Side-chain swaps in a nanobody against ORF066

A tryptophan, the bulkiest of the amino acids, sat on a helix of ORF066 at the site considered here, in a surface formed from both helices and strands. Every structure and outcome below was computed, and none has been checked by experiment.

The target sequence: MTPEQTNALTLIYYYLRQEAADDYETYEHATIKKDGNVEMIEISREQHLEEAMKWAVQEIEKQFKLVPEPNKPTIERN

The starting nanobody: QVQLQESGGGLVQAGGSLRLSCAASGRRVILFAMGWFRQAPGKEREFVATVNGIGGSEVYADFVKGRFTLSRDNAKNMVYLQMNSLKPEDTAVYYCGASRFFDPDTLFYYAIYWGQGTQVTVSS

Numbering runs sequentially along each chain, without an antibody scheme. In the starting model, the binder's CDR3 loop paired backbone to backbone with the target strand from Glu28 to Ile32 and reached across to the helical Tyr15, Glu19 and Trp55. The framework lay against target Val38 and Met40. Each variant was built on the best design so far, the working design, and compared with it. All swaps were in the binder.

Phe101Tyr with Phe108Lys, both in CDR3, was expected to improve binding. Tyr101 kept the phenylalanine's contact with target Trp55 and added Tyr15. Lys108 stayed against target His29, gave up Thr31 and formed a salt bridge with Glu51. A positive charge beside that glutamate plausibly helped, though neither swap was tested alone. Both were carried forward.

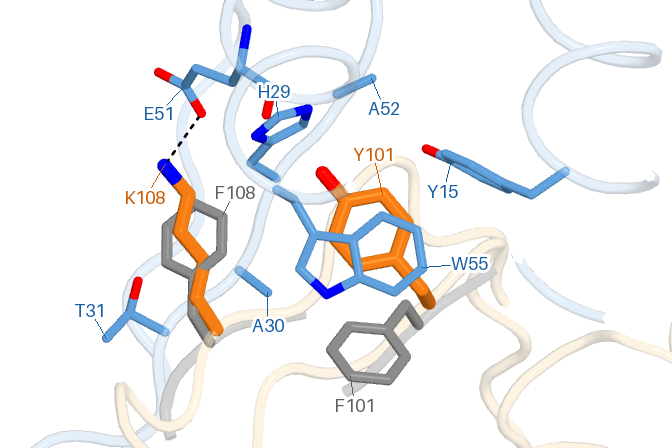
Phe101Tyr and Phe108Lys among target Tyr15, His29, Glu51 and Trp55, with old side chains gray, new ones orange and target residues blue. Only one of the repeated predictions is pictured each time, with dashes for its possible hydrogen bonds; a bond that most other predictions lack is treated as absent in the text.

Modelled binding under Glu58Thr and Phe102Val was impaired. Position 58, in CDR2, had no stable contact in either form. In CDR3, Phe102 had rested against target Ile32, and the shorter valine lost that hydrophobic contact, a possible reason for the decline.

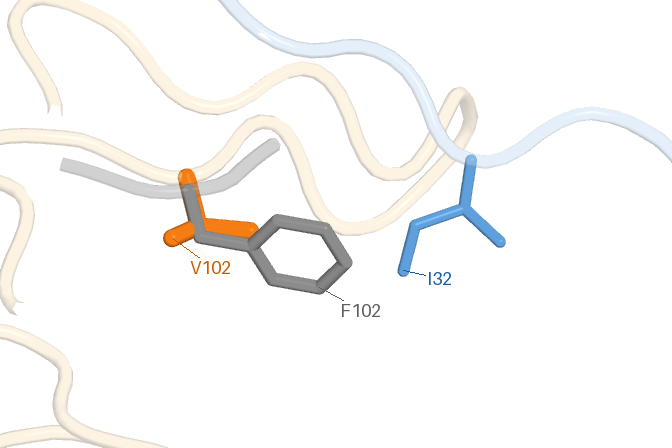
Phe102Val beside target Ile32.

Relative to the working design, Asp103Asn with Ala111Pro was predicted to bind worse. Position 103 only grazed the target either way. Proline has no backbone NH, and Pro111 traded alanine's backbone hydrogen bond with target Glu28 for contacts with Tyr27 and His48. Binder Trp114 also lost its hydrogen bond to that glutamate. The pairing left open which CDR3 swap was responsible.

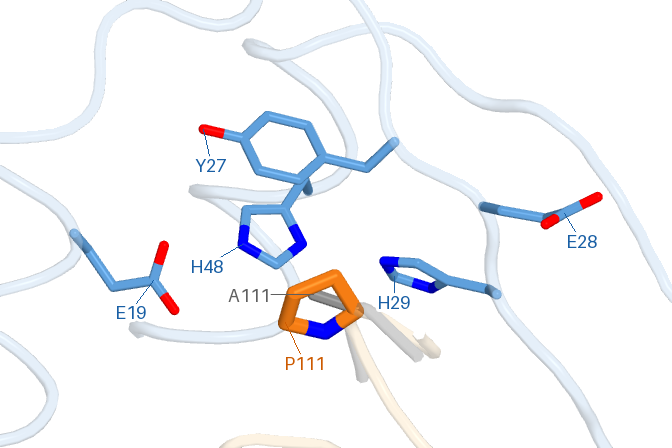
Ala111Pro near target Tyr27, Glu28 and His48.

Predicted affinity for the Leu107Ile and Ile112Leu variant went down. Ile107 still touched target Ile32 but lost the backbone hydrogen bond to it. Leu112 kept its backbone bond with target Glu28, while its side chain shifted from Glu28 and Ala30 to Met40. Moving a side-chain branch may have been enough to disturb the strand pairing.

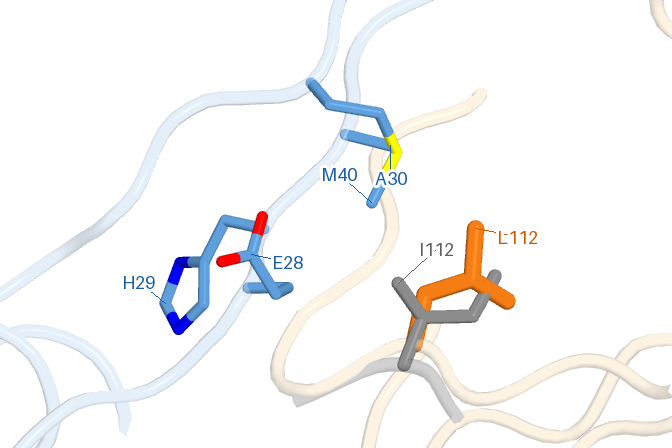
Ile112Leu among target Glu28, His29, Ala30 and Met40.

Arg28Leu with Phe102Leu was expected to weaken binding. In CDR1, Leu28 retained the contact with target Tyr14 and removed a positive charge from beside target Arg17. However, binder Leu31 slipped off Tyr14, and Leu102, like valine before it, failed to hold target Ile32. These losses may have outweighed any relief from repulsion.

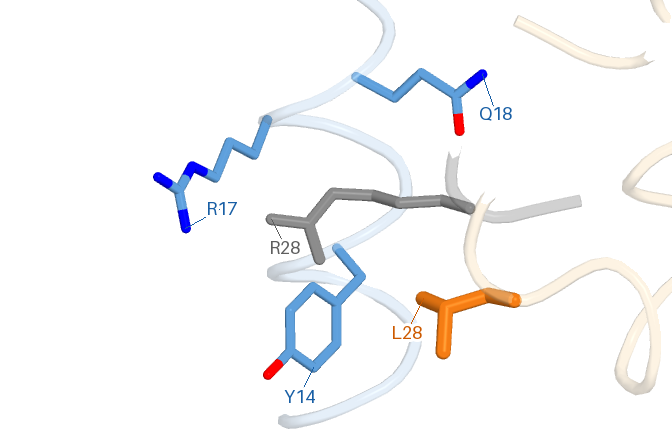
Arg28Leu near target Tyr14, Arg17 and Gln18.

With Phe102Val and Tyr110Met, predicted binding was poorer. Val102 again let go of target Ile32 and only brushed Trp55. Met110 kept the tyrosine's contact with target His29 but exchanged Glu51 for Trp55, and binder Arg100 came away from target Tyr15. Either swap could have contributed.

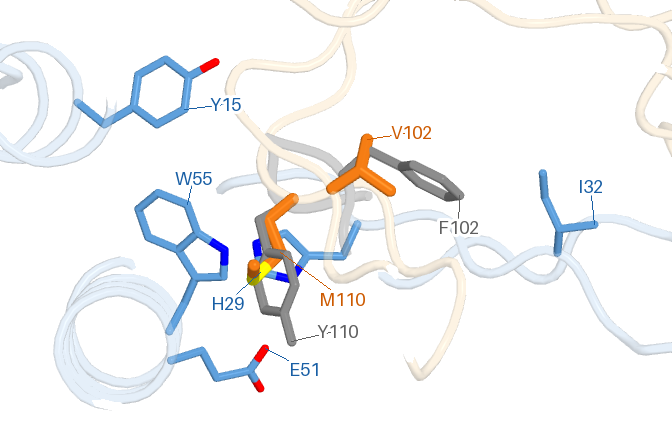
Tyr110Met and Phe102Val with target His29, Ile32, Glu51 and Trp55.

Arg27Lys, Phe102Val and Leu107Gly together were predicted to bind worse than the working design. In CDR1, Lys27 lost a faint contact with target Gln18. Gly107 preserved the backbone bond with target Ile32, but neither it nor Val102 covered that side chain. Framework Phe37 gained contact with the isoleucine, apparently without making up the loss.

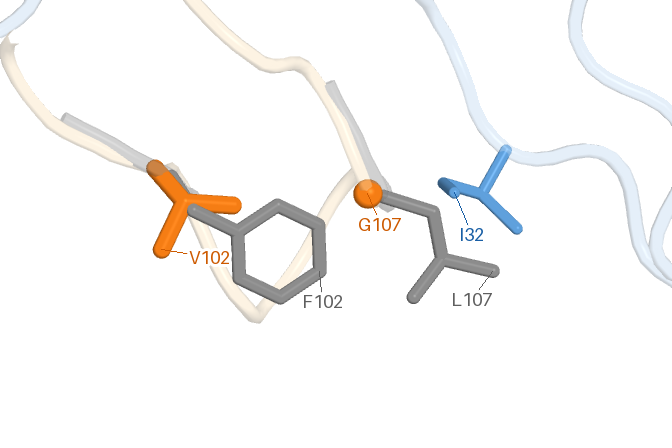
Leu107Gly and Phe102Val around target Ile32.

Predicted affinity for the Arg28Glu and Tyr110Thr variant stayed about the same. The binder's new glutamate still met target Tyr14 and ended the like-charge pairing with Arg17, while Thr110 kept target His29 but no longer reached Glu51. A gain may have offset a loss, or both may have mattered little. Neither swap was kept.

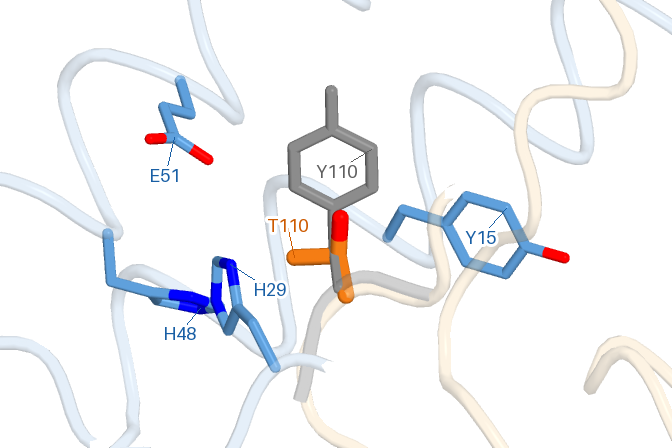
Tyr110Thr near target His29, His48 and Glu51.

Arg100Met with Tyr109Asp was expected to weaken binding greatly. The variant could not be placed reliably, so its contacts were unknown. Arg100 had formed salt bridges with target Glu19 and Asp22, which methionine cannot do. Tyr109 had lain over target Ala30 and Ile32, a nonpolar patch likely to be inhospitable to aspartate.

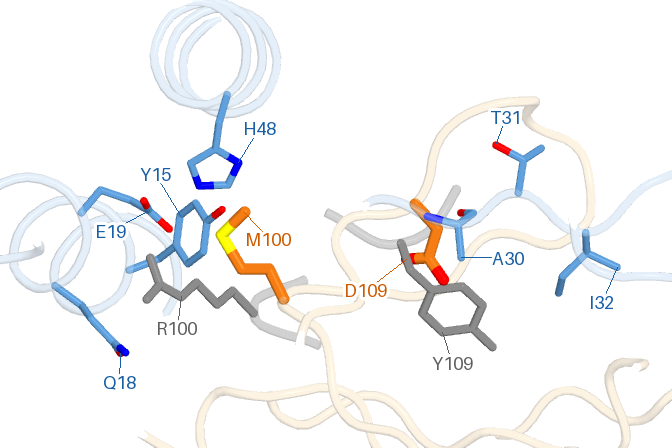
Arg100Met and Tyr109Asp, overlaid on the earlier design's pose, with target Glu19, Ala30 and Ile32.

Modelled binding under Arg100Tyr and Phe102Trp was impaired. Trp102 maintained the contact with target Ile32. Tyr100 stayed against target Tyr15 and hydrogen-bonded to Gln18, but the salt bridges to Glu19 and Asp22 disappeared. This suggested that a neutral hydrogen bond was a poor substitute for charge here.

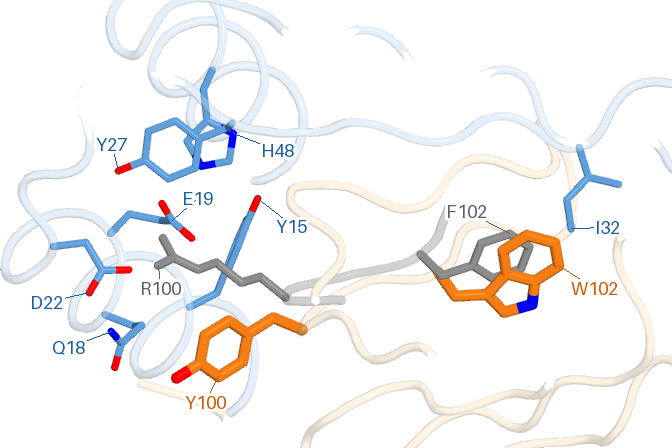
Arg100Tyr and Phe102Trp with target Tyr15, Gln18, Glu19, Asp22 and Ile32.

Relative to the working design, Ala33Ser, Asp105Ala and Ala111Pro together were predicted to bind better. Position 33, in CDR1, made no lasting contact before or after, and Ala105 gave up a salt bridge with target Lys62. Pro111 again exchanged its backbone bond for contacts with target Tyr27 and His48. Binder Leu31 and Arg100 gained hydrogen bonds to target Tyr15 involving backbone atoms, while Phe102 left target Ile32.

The proline had now appeared in both a worse and a better variant, so its partners evidently mattered. This time it came without Asp103Asn, and binder Trp114 kept its bond to target Glu28. All three swaps entered the working design.

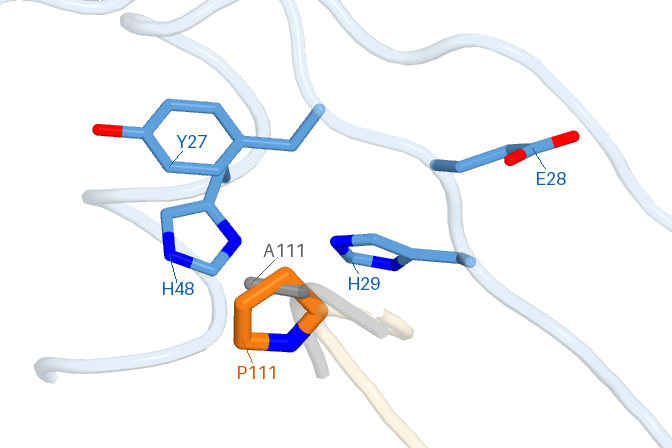
Ala111Pro with target Tyr27, Glu28, His29 and His48.

Predicted affinity for the Arg27Lys and Asp103Asn variant fell sharply. Arg27 had only skimmed target Gln18, Lys27 did not reach it, and position 103 had no stable contact in either form. Elsewhere, binder Lys108 lost its salt bridge to target Glu51, and Arg100 its hydrogen bond to Tyr15. The swapped residues' own contacts did not explain the drop, so an indirect effect on loop shape was possible.

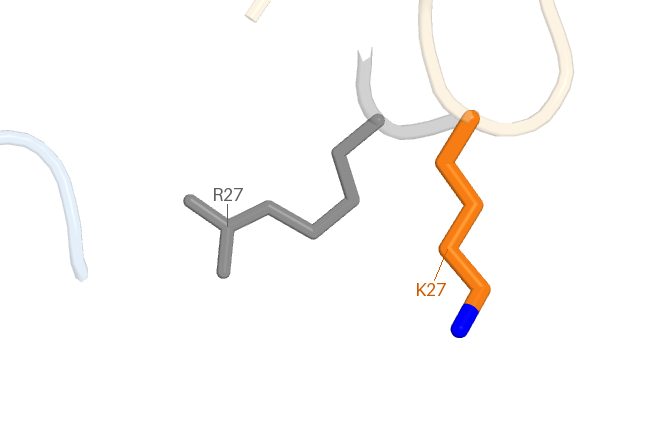
Arg27Lys, with the old binder overlaid on the new pose and no target residue near enough to draw.

Leu107Gly with Ile112Val was expected to weaken binding. Val112 reproduced the isoleucine's contacts with target Glu28, His29 and Ala30. Gly107 once more kept the backbone bond but lost the side-chain contact with target Ile32, and binder Lys108 lost a hydrogen bond to target His29. Glycine's flexibility may have loosened this stretch of CDR3.

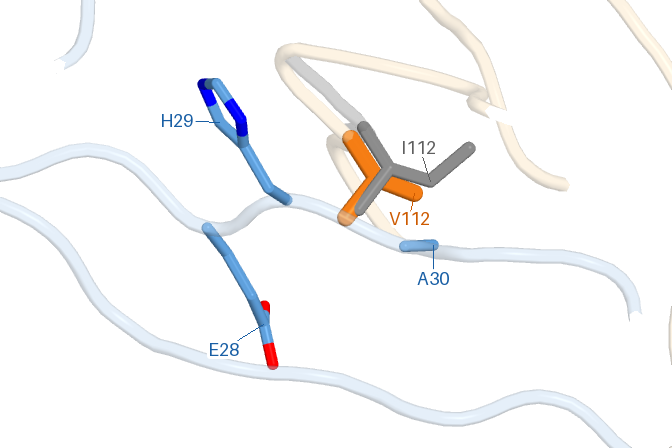
Ile112Val against target Glu28, His29 and Ala30.

With Arg27Lys, Ile30Ser and Gly53Ala, predicted binding declined. Position 27 still grazed target Gln18, position 30 remained off the interface, and Ala53 in CDR2 came lightly against target Leu11 and Tyr15. Binder Lys108 lost its hydrogen bond to target His29, but other contacts formed, leaving no clear explanation.

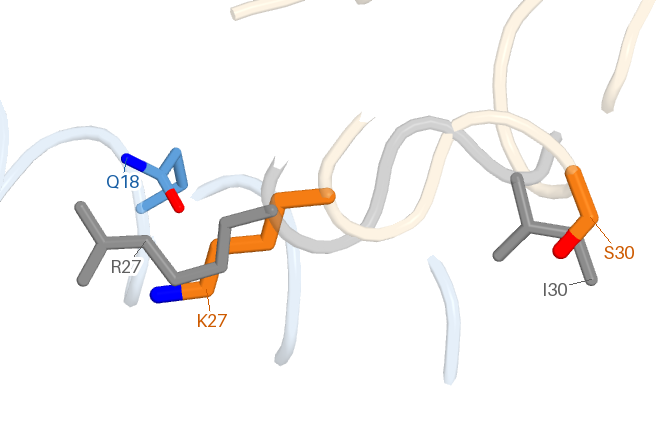
Arg27Lys and Ile30Ser near target Gln18.

Arg28Tyr, Tyr110Phe and Ile112Tyr together were predicted to bind less well than the working design. Tyr28 added target Gln18 to its Tyr14 contact, and Phe110 added Ala52. Tyr112 kept its backbone bond and target Ala30 but lost side-chain contact with Glu28 and His29, while binder Tyr101 left target His48. The large ring may have fitted the strand less well than isoleucine.

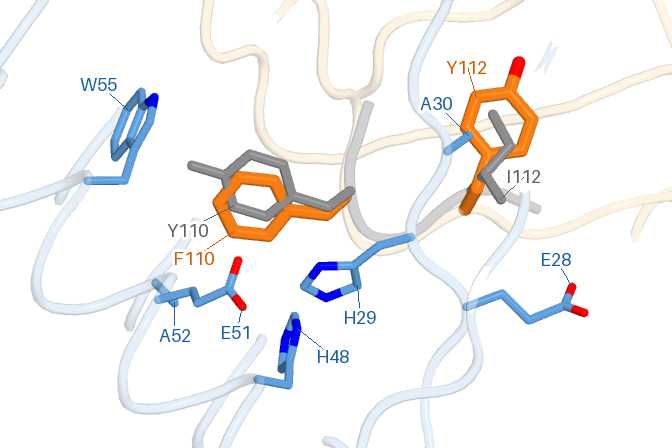
Tyr110Phe and Ile112Tyr with target Glu28, His29, Ala30, Glu51 and Ala52.

Predicted affinity for the Tyr110His and Pro111Leu variant went down steeply. His110 retained target His29 and Glu51. Leu111 restored the backbone bond with target Glu28 but lost His48, and binder Tyr101 lost both His48 and its hydrogen bond to Glu19. Recovering the strand bond apparently did not compensate for weaker contact with the helices.

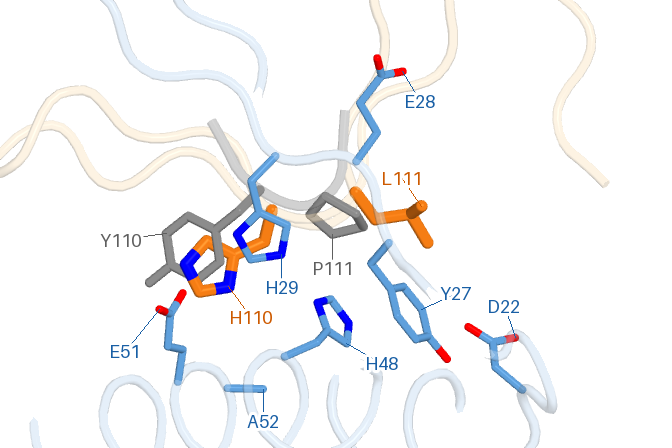
Tyr110His and Pro111Leu among target Tyr27, Glu28, His29, His48 and Glu51.

Tyr109Trp with Tyr113Asn was expected to weaken binding substantially. Trp109 kept the backbone bond with target Ala30, but its ring met that residue instead of Ile32. Asn113 lost light contacts with target Tyr24 and Tyr27. CDR1 also gave up contacts with target Leu11 and Tyr14, suggesting that the disturbance spread beyond CDR3.

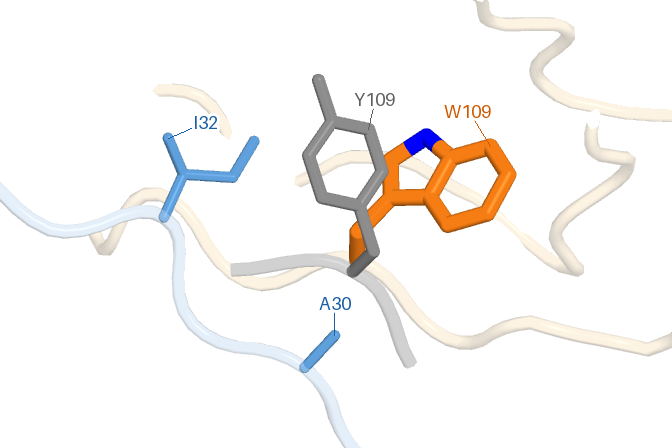
Tyr109Trp beside target Ala30 and Ile32.

Modelled binding under Phe32Tyr, Arg100Tyr and Tyr113Leu was severely impaired, and no dependable complex emerged. Phe32, in CDR1, had rested against target Tyr15, and Tyr113 had brushed Tyr24 and Tyr27. Losing the charge that paired with target Glu19 and Asp22 was again a plausible cause, though the other swaps may have added to it.

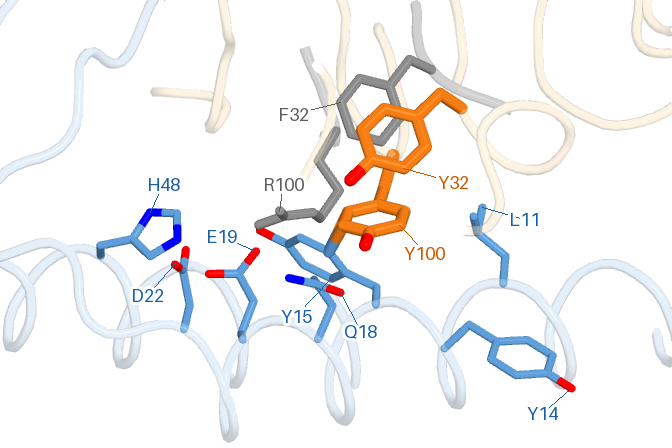
Arg100Tyr and Phe32Tyr near target Tyr15, Gln18, Glu19 and Asp22.

Relative to the working design, Arg28Asn with Arg100Lys was predicted to bind better. Asn28 replaced arginine's contact with target Tyr14 by glancing ones with Tyr14, Tyr15 and Gln18. Lys100 lost the salt bridge to target Asp22 but kept the one to Glu19, and hydrogen-bonded to Gln18 and the backbone of Tyr15. Unlike methionine or tyrosine, it preserved the positive charge, although the gain could not be assigned to it alone. Both swaps were kept.

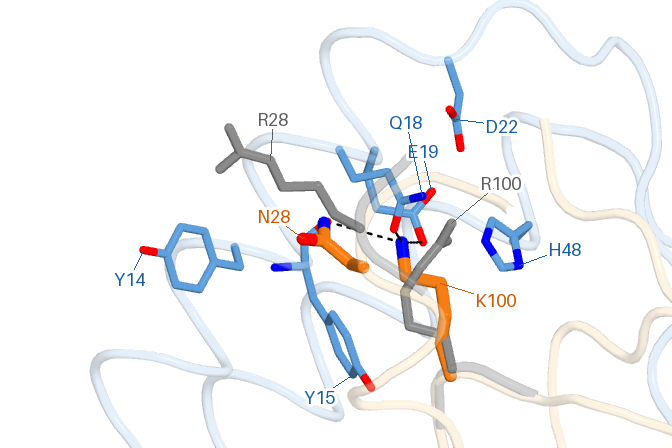
Arg100Lys and Arg28Asn with target Tyr14, Tyr15, Gln18, Glu19 and Asp22.

This variant was the best overall, combining Arg28Asn, Ala33Ser, Arg100Lys, Phe101Tyr, Asp105Ala, Phe108Lys and Ala111Pro. It was predicted to bind far better than the starting nanobody, with moderate confidence in the modelled interface.

The final sequence: QVQLQESGGGLVQAGGSLRLSCAASGRNVILFSMGWFRQAPGKEREFVATVNGIGGSEVYADFVKGRFTLSRDNAKNMVYLQMNSLKPEDTAVYYCGASKYFDPATLKYYPIYWGQGTQVTVSS

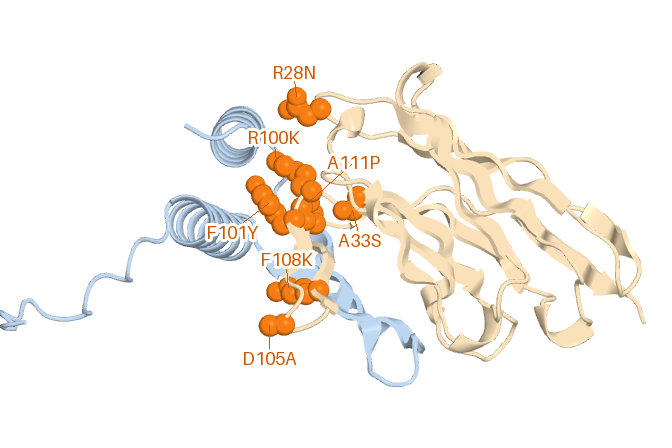
The final complex, with the target pale blue, the binder pale orange and side chains that differ from the start as orange spheres.

The predictions favored a binder that paired with the target's strand through backbone bonds at positions 107, 109 and 112, with leucine, tyrosine and isoleucine there, while the framework held target Lys33 and Gly36 to Met40. They favored positive charges at 100 and 108, facing target Glu19 and Glu51, and a tyrosine at 101 spanning target Tyr15, Glu19, His48 and Trp55. Proline at 111 could suit target Tyr27 and His48, depending on the accompanying swaps, and binder Leu31 and Phe32 provided hydrophobic cover for target Tyr15.

The predictions disfavored variants with a neutral residue at 100, glycine at 107, aspartate or tryptophan at 109, or replacements for Phe102 or Tyr113. Even the mild-looking Arg27Lys and Asp103Asn appeared only in poorer variants. Since every swap was tested in company, these preferences applied most firmly to the combinations tried.